# A nanobody against CpaE, side chain by side chain

Our target is the pilus assembly protein CpaE from Micrococcales, or possibly one domain of it: MISWDLALALREAGVRWHPASGDRFRLLGVGPEGDVFTVSDMTIEPHEFDTGVVLGFNGTTEWALDSVALEDALWHPLESQLRALLGGTFRWLQRFVEDDDHPAYLVEIELAGRKVSFRGHDPADAYGEALLHLVMASSGPDSGREVAT

Our starting binder is a nanobody of 124 residues: EVQLVESGGGLVQPGGSLRLSCAASRFSISRFWLYWVRQAPGKGLEWVSEIKQDGSDTKYPDSVKGRFTISRDNAKNTLYLQMNSLRPEDTAVYYCAARLASLVTDDPLDFDYRGQGTLVTVSS

Folding the sequences together gives this model.
């Protein structure tokens, strides 16, 4: 699963979450040691109100956390979701072992005909680092890019 | 909005000193290698200094080595360049730039962010 620090960096860079069934998140107010929740049709689901999207529990917003605002949740995108966000820029993922101590993962993307690679300890982190670069390298109108699920 | 904003530029006499600052907003610099680059009038970008994300390693080209000092304060989300013994050829727009420490690239100018720059003029 993507690290808390990288998930937070993606949010700060403007990656937006549109909650769907199966998505994972933590509560920002609790921090990195908090529980991981999964959005589901029967337990946790997004609800739209005039004030924004909230996460409902047990099919309603009446549970103890029934009014969790979307801005209070930190999305932890899955490997497949991160790869999908890279879209047509994605080229490959490679695993290798460096110096016996640490397996490493590389994700390569192609931007404007140029290939660049990003290193992570976990495959999700390597995908997330590549996505962070993609979003941040956009000094213009691509800032705040929404995430499609 | 994520930004890098340079300040501290101005007019200074040869042999003088300036300290440039770069404040990052809406992102933490702790994940980034940080850079100063400059562009003299009618010239391309020139690399001026580099500092690792934890501040443990710094590099300079021969043209500024011994005169310029890069530093960072991750707690204040700020990058600095101390410029001493300034020369007329140091006249340029100075930019701060950031690159993710995770990036694997041969291109020394491949940055995630670059600021708008601050003008330094060294003239009598």
């Amino acid at each position: 699963m993507i690290s808390w620090d990288l998930a937070l960096a993606l949010r700060e860079a403007g990656v937006r979450w549109h909650p769907a069934s199966g998505d994972r998140f933590r509560l920002l107010g609790v921090g990195p040691e908090g529980d991981v929740f999964t959005v589901s049709d029967m337990t946790i689901e997004p609800h739209e109100f005039d004030t924004g999207v909230v996460l409902g529990f047990n099919g309603t917003t009446e549970w103890a956390l029934d009014s969790v605002a979307l801005e209070d949740a930190l999305w932890h995108p899955l490997e497949s979701q991160l790869r999908a966000l890279l879209g047509g820029t994605f080229r490959w993922l490679q695993r290798f072992v460096e110096d016996d101590d640490h397996p490493a993962y590389l994700v390569e993307i192609e931007l404007a005909g140029r290939k660049v690679s990003f290193r992570g300890h976990d495959p999700a982190d390597a995908y997330g680092e590549a996505l962070l670069h993609l979003v941040m390298a956009s000094s213009g109108p691509d800032s705040g890019r929404e995430v499609a699920t | 909005e994520v930004q890098l904003v340079e300040s501290g530029g101005g007019l200074v006499q040869p042999g003088g000193s300036l300290r440039l600052s770069c404040a990052a907003s809406r992102f933490s610099i702790s994940r980034f290698w940080l850079y100063w680059v400059r562009q003299a009038p009618g010239k391309g970008l020139e690399w001026v200094s580099e500092i690792k994300q934890d501040g443990s390693d710094t590099k300079y080209p021969d043209s500024v080595k011994g005169r310029f000092t890069i530093s960072r304060d991750n707690a204040k989300n700020t990058l600095y360049l101390q410029m001493n013994s300034l020369r007329p050829e140091d006249t340029a727009v100075y930019y701060c730039a950031a690159r993710l420490a995770s990036l694997v690239t041969d291109d020394p100018l491949d940055f995630d962010y670059r600021g708008q720059g601050t003008l330094v003029t060294v003239s009598s």

Let's look at the site, numbering each chain sequentially rather than by an antibody scheme. Every structure and binding effect here is computed, and none is measured.

On one side, the target offers a strand. The nanobody's CDR3 loop lies along it, with binder Ser102 and Val104 making backbone hydrogen bonds to target Arg119 and Ser117, respectively. Between them, binder Leu103 rests on target Phe118, while binder Asp110 forms a salt bridge with target Arg114.

The other side is helical. Target Glu129 takes a hydrogen bond from binder Ser102 and a salt bridge from Arg31, in the binder's CDR1. Binder Leu100 lies against target Leu132 and His133, and binder Phe32 and Tyr113 meet target Met136.

## Where CDR3 meets the strand

In round one, we change the binder's serine 102 to lysine. This variant is predicted to bind the target less well. Serine bonds to the backbone of target Arg119 and also to Glu129, whereas with lysine the binder cannot be placed reliably. You might expect a positive charge to suit a glutamate, but perhaps so long a side chain cannot fit while the backbones stay paired. The starting design remains the parent sequence, meaning the best so far, on which each round builds.

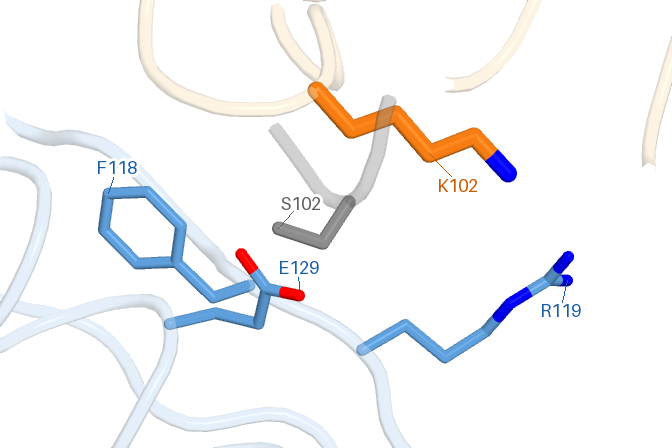
Serine 102 to lysine near target Phe118, Arg119 and Glu129, with the old side chain gray, the new one orange and the target's residues blue. In every panel, a dashed line is a polar contact in that particular model; the text follows the consensus of the predictions, so the two can differ.

Round two combines serine 102 to glycine with leucine 103 to arginine, and the prediction is a probable wash. Glycine keeps the backbone bond to target Arg119 but loses Glu129. In a shifted pose, the arginine lies across target Val116 and Phe118, close to the like charge of Arg114. A gain at one position may offset a loss at the other. We keep neither substitution.

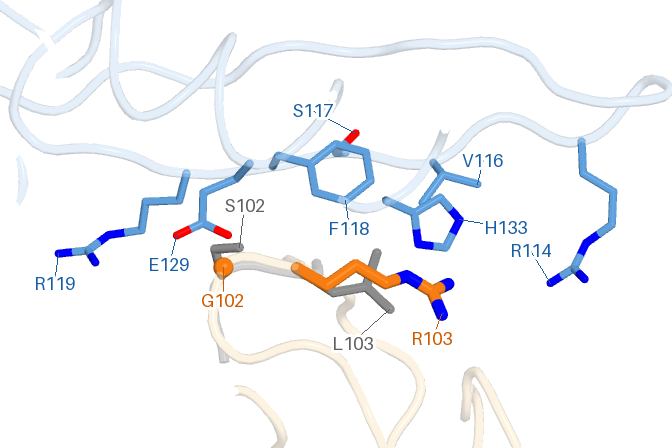
Serine 102 to glycine and leucine 103 to arginine, with target Arg114, Val116, Phe118, Arg119 and Glu129.

Round three takes serine 102 to glycine alone, and the computed verdict is reduced binding. No dependable pose emerges. Glycine has no hydroxyl to offer target Glu129 and makes a loop more flexible, and either could matter. The comparison also suggests that the arginine compensates in round two. The parent sequence stands.

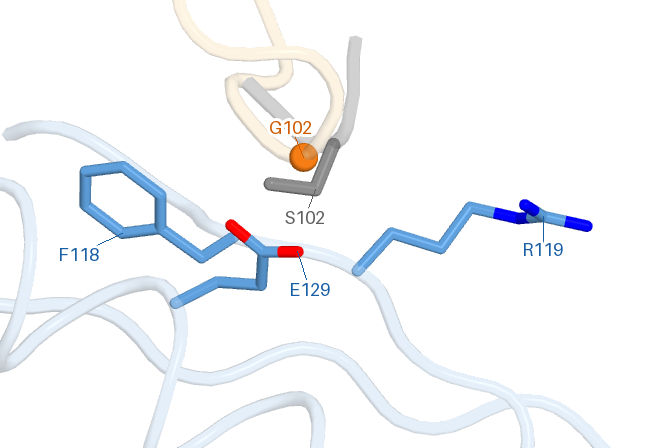
Serine 102 to glycine, beside target Phe118, Arg119 and Glu129.

Round four pairs leucine 103 to tryptophan with valine 104 to glutamate. For this variant, the modelled interface is weaker. The original residues rest on target Phe118 and Ser117, but where their replacements sit is uncertain. Tryptophan may be too bulky, or glutamate may support the strand pairing less well than valine. We cannot separate the effects, and both substitutions are dropped.

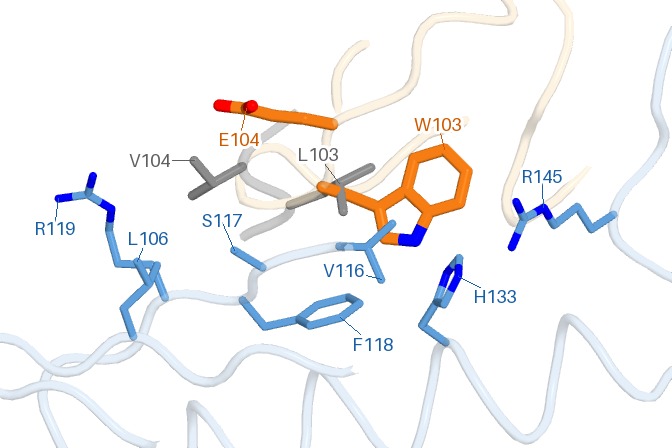
Leucine 103 to tryptophan and valine 104 to glutamate, with target Leu106, Val116, Ser117 and Phe118.

## Around the target's Met136

Round five brings phenylalanine 111 to tyrosine and tyrosine 113 to isoleucine, at the far end of CDR3. The prediction: a probable improvement. Binder position 111 goes from having no steady partner to grazing target His133, and position 113 stays against target Met136. The binder's Val2 and Phe27 now reach that methionine too.

Perhaps the smaller isoleucine lets nonpolar neighbours gather around it, although neither substitution is tested alone. Both go into the new parent sequence.

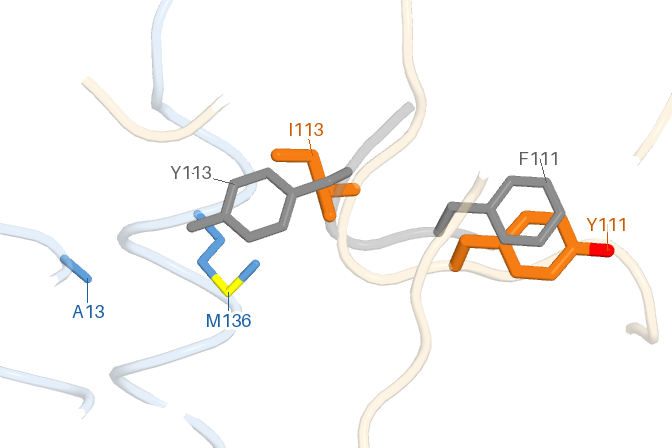
Phenylalanine 111 to tyrosine and tyrosine 113 to isoleucine, with target Ala13 and Met136.

## Around the target's Glu129

In round six, we try arginine 31 to valine with serine 102 to histidine. The predicted verdict is greatly reduced binding. In the parent sequence, both residues engage target Glu129, and the arginine also leans on target Leu6. The variant has no trustworthy pose. Valine cannot form a salt bridge, and a histidine ring may crowd the space serine occupies, so either could contribute. We discard the pair.

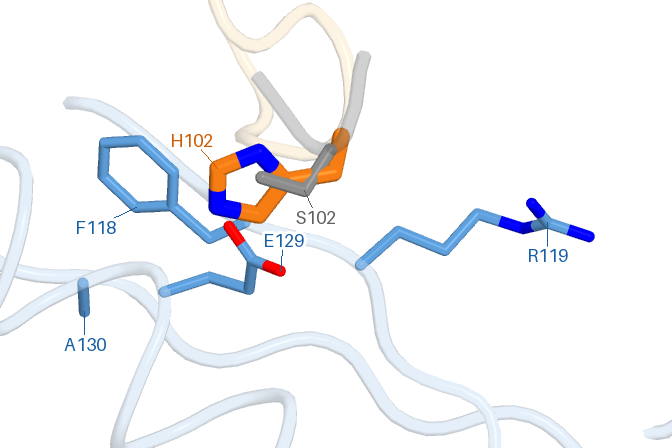
Serine 102 to histidine, laid onto the parent sequence's pose, with target Phe118, Arg119, Glu129 and Ala130.

Round seven repeats serine 102 to lysine, now in the updated parent sequence. This variant is expected to bind far worse. Serine's bonds to target Arg119 and Glu129 again give way to an uncertain placement. It seems the changes at binder positions 111 and 113 do not make lysine acceptable, and serine stays.

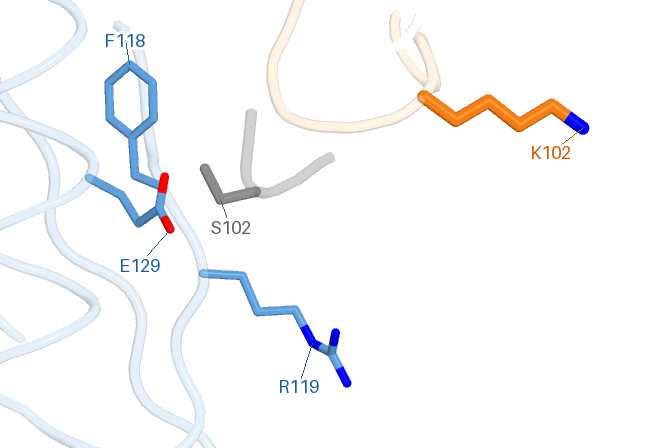
Serine 102 to lysine, overlaid on the parent sequence's pose, with target Phe118, Arg119 and Glu129.

Round eight joins serine 102 to glycine with valine 104 to serine: a probable large impairment, as computed. The parent's valine touches target Leu106 and Ser117 and bonds to the latter's backbone. The variant gives no reliable arrangement to inspect, but trimming both side chains plausibly sacrifices that packing along with the hydrogen bond to target Glu129. Neither substitution goes forward.

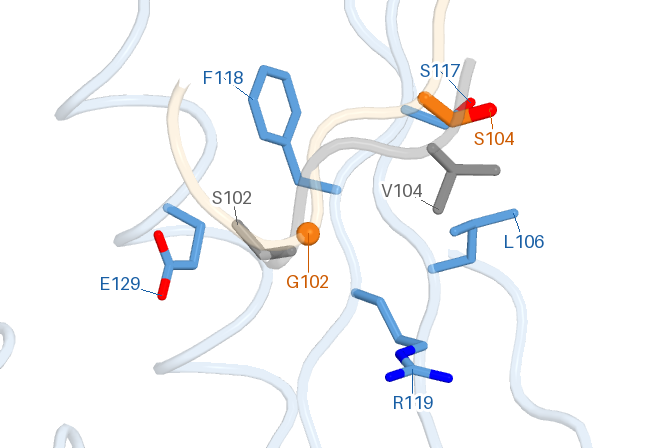
Serine 102 to glycine and valine 104 to serine, with target Leu106, Ser117, Arg119 and Glu129.

Round nine is leucine 100 to isoleucine with serine 102 to arginine, and the verdict is much weaker predicted binding. Beforehand, the leucine sits on target Leu132 and the serine links target Arg119 and Glu129. Afterwards, the binder's position is unresolved. Arginine may share lysine's difficulty, though isoleucine's different branching could also cost something. The parent sequence is unchanged.

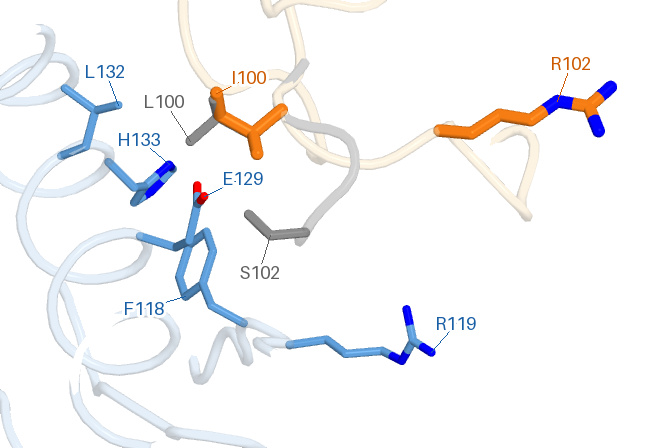
Leucine 100 to isoleucine and serine 102 to arginine, laid onto the parent sequence's pose, with target Arg119, Glu129, Leu132 and His133.

## The rim of the interface

Round ten changes serine 28 to alanine in CDR1 and tyrosine 111 to alanine in CDR3. This variant is predicted to bind about as well as the parent sequence. The old side chains only brush target Glu12 and His133, respectively, and neither alanine makes a lasting contact. That suggests the ring at binder position 111 contributes little. With no gain, we retain the serine and tyrosine.

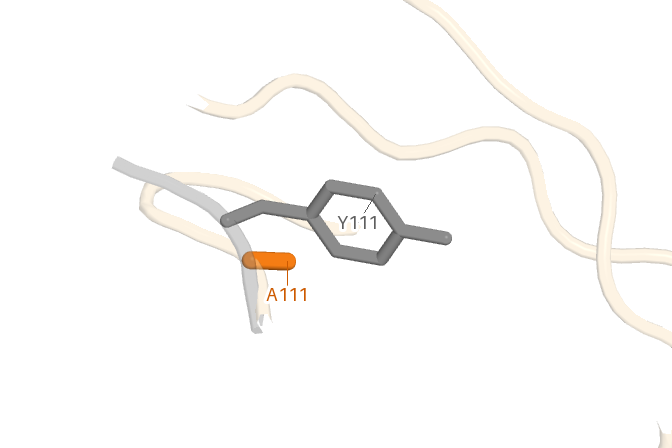
Tyrosine 111 to alanine, with no target residue near enough to be drawn.

## Between the strand and the helix

Round eleven makes a single substitution, leucine 103 to methionine. The calculation points to a probable improvement. Leucine rests on target Phe118, while methionine reaches Val116 and His133 as well, and binder Leu100 now also meets target Phe118. A longer, unbranched side chain appears better able to follow the surface between strand and helix. Here the credit belongs to one substitution, and it joins the parent sequence.

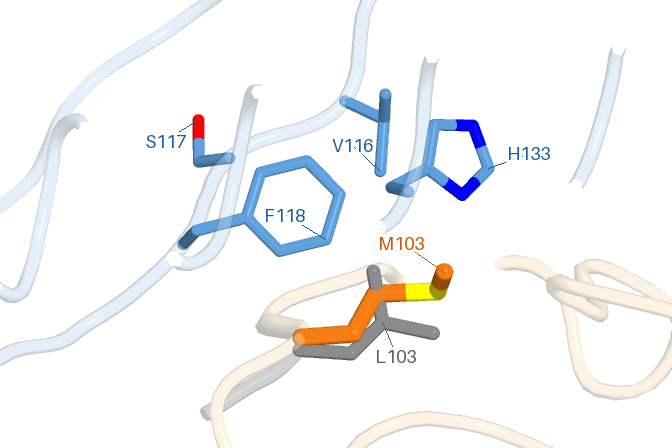
Leucine 103 to methionine, among target Val116, Ser117, Phe118 and His133.

Round twelve combines leucine 100 to methionine with methionine 103 to arginine. The computed verdict is improved binding. The pose shifts, and binder position 100 trades target Phe118 for Glu129 while keeping Leu132 and His133. Binder Arg103 holds on to target Val116 and Phe118, gives up His133, and approaches the positive Arg114. Binder Val104 also loses its packing against target Ser117.

These contacts do not readily explain a gain. Arginine's long hydrocarbon stem may stand in for methionine, but we cannot credit either substitution separately. Both are carried forward.

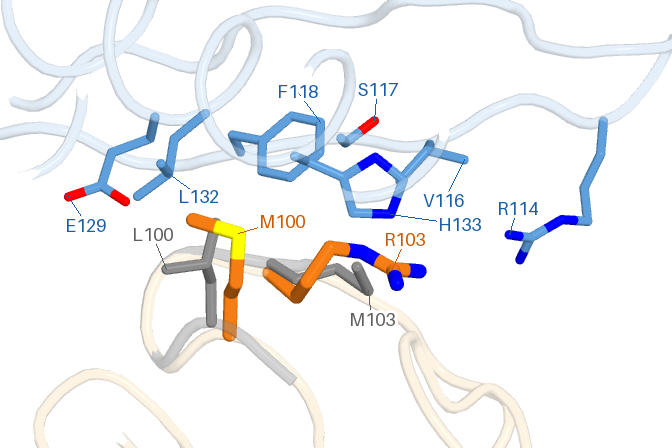
Leucine 100 to methionine and methionine 103 to arginine, with target Arg114, Val116, Phe118, Glu129, Leu132 and His133.

## Along the strand and beside CDR1

Round thirteen changes serine 102 to glutamine, and the variant's interface is predicted to be weaker. Glutamine preserves the backbone bond to target Arg119 and still touches Glu129, but the hydrogen bond to that glutamate is gone. Being polar is apparently not enough, and serine's short reach may put its donor in just the place required. We keep serine.

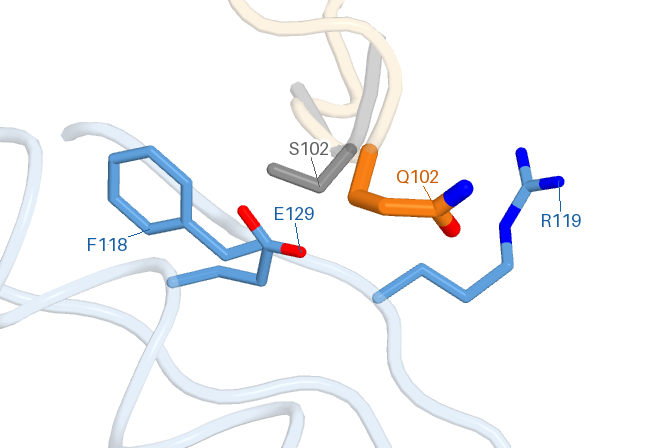
Serine 102 to glutamine, beside target Phe118, Arg119 and Glu129.

Round fourteen offers arginine 31 to isoleucine with serine 102 to threonine. The prediction: probable impairment, and a large one. Both original residues bond to target Glu129, and the variant yields no convincing pose. Threonine retains a hydroxyl but adds a methyl group, while isoleucine removes the charge needed for the salt bridge. We do not learn how threonine would fare alone, and we set both aside.

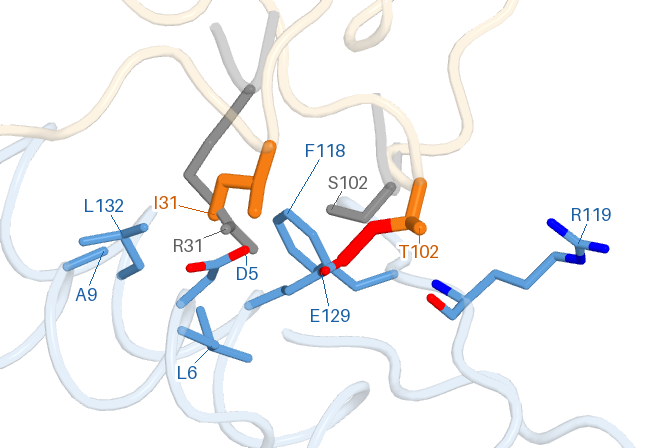
Arginine 31 to isoleucine and serine 102 to threonine, with target Asp5, Leu6, Ala9, Arg119 and Glu129.

Round fifteen takes arginine 103 to methionine and valine 104 to tyrosine. The modelled verdict is reduced binding. As the pose shifts, methionine regains target His133 and removes the like-charge pairing with Arg114. Tyrosine keeps valine's contacts and adds packing against target Ser117. Elsewhere, binder Val2 picks up target Ala13 and Met136, and binder Met100 picks up target Phe118.

All of that sounds favorable, so the contacts leave this result unexplained. The parent sequence stays as it is.

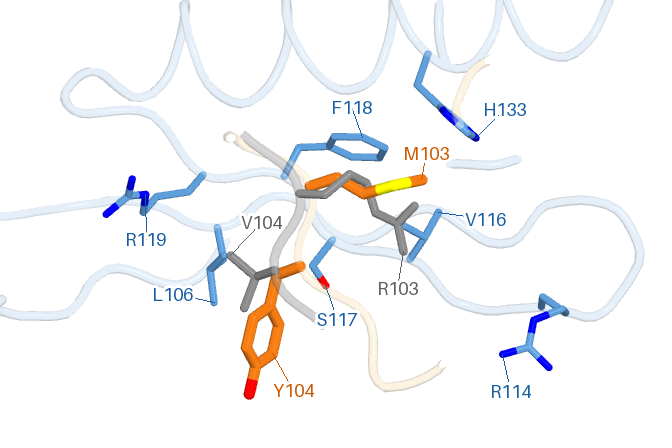
Arginine 103 to methionine and valine 104 to tyrosine, with target Leu106, Arg114, Val116, Ser117, Phe118 and His133.

Round sixteen pairs phenylalanine 27 to tyrosine with serine 102 to aspartate. This variant is predicted to bind far more weakly. In the parent sequence, the phenylalanine lies against target Met136 and the serine bonds to target Glu129, but the new contacts cannot be assigned with confidence. Aspartate would plausibly repel that glutamate, and tyrosine's hydroxyl might also disturb the nonpolar patch. Neither is kept.

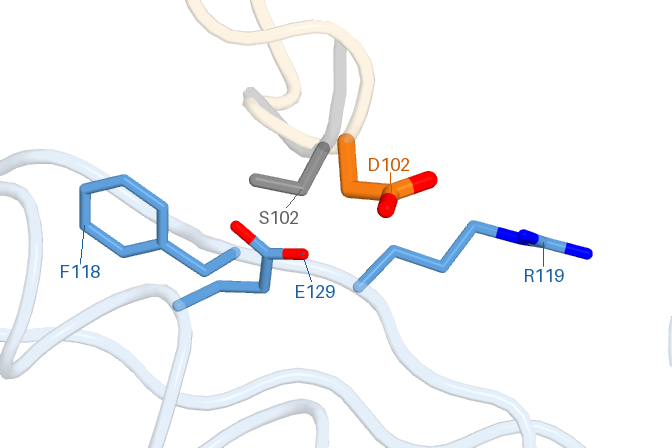
Serine 102 to aspartate, near target Phe118, Arg119 and Glu129.

## The interface as a whole

Our best design, then, is the one from round twelve: EVQLVESGGGLVQPGGSLRLSCAASRFSISRFWLYWVRQAPGKGLEWVSEIKQDGSDTKYPDSVKGRFTISRDNAKNTLYLQMNSLRPEDTAVYYCAARMASRVTDDPLDYDIRGQGTLVTVSS

Relative to the start, it carries leucine 100 to methionine, leucine 103 to arginine, phenylalanine 111 to tyrosine and tyrosine 113 to isoleucine. Its interface is modelled with confidence, and its predicted binding is far better.

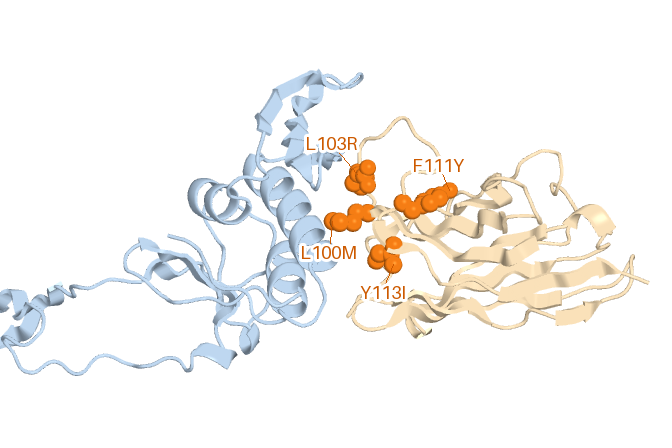
The whole final complex, with the target pale blue, the binder pale orange and the side chains that differ from the start as orange spheres.

So what does this target want? The predictions favor a CDR3 backbone paired with target Ser117 and Arg119, with a small hydrogen-bond donor, serine, at binder position 102. They favor keeping valine at 104 and the salt bridge from binder Arg31 to target Glu129, although those positions change only alongside others. Binder Asp110 and Asp112 meet target Arg114 and His133, but their importance goes untested.

At binder positions 100 and 103, the predictions favor long, flexible side chains over the target's Val116, Phe118, Leu132 and His133, with methionine and arginine the best pair tried. Around target Met136 they favor nonpolar company, supplied in the final model by binder Phe27 and Phe32. Binder positions 28 and 111 appear tolerant of alanine.

Above all, the predictions advise against replacing binder Ser102, since no variant that does so improves on its parent sequence and only one draws level. They also warrant caution with large rings at 103 or 104 and polar residues at 104, with the reservation that this evidence comes from paired substitutions.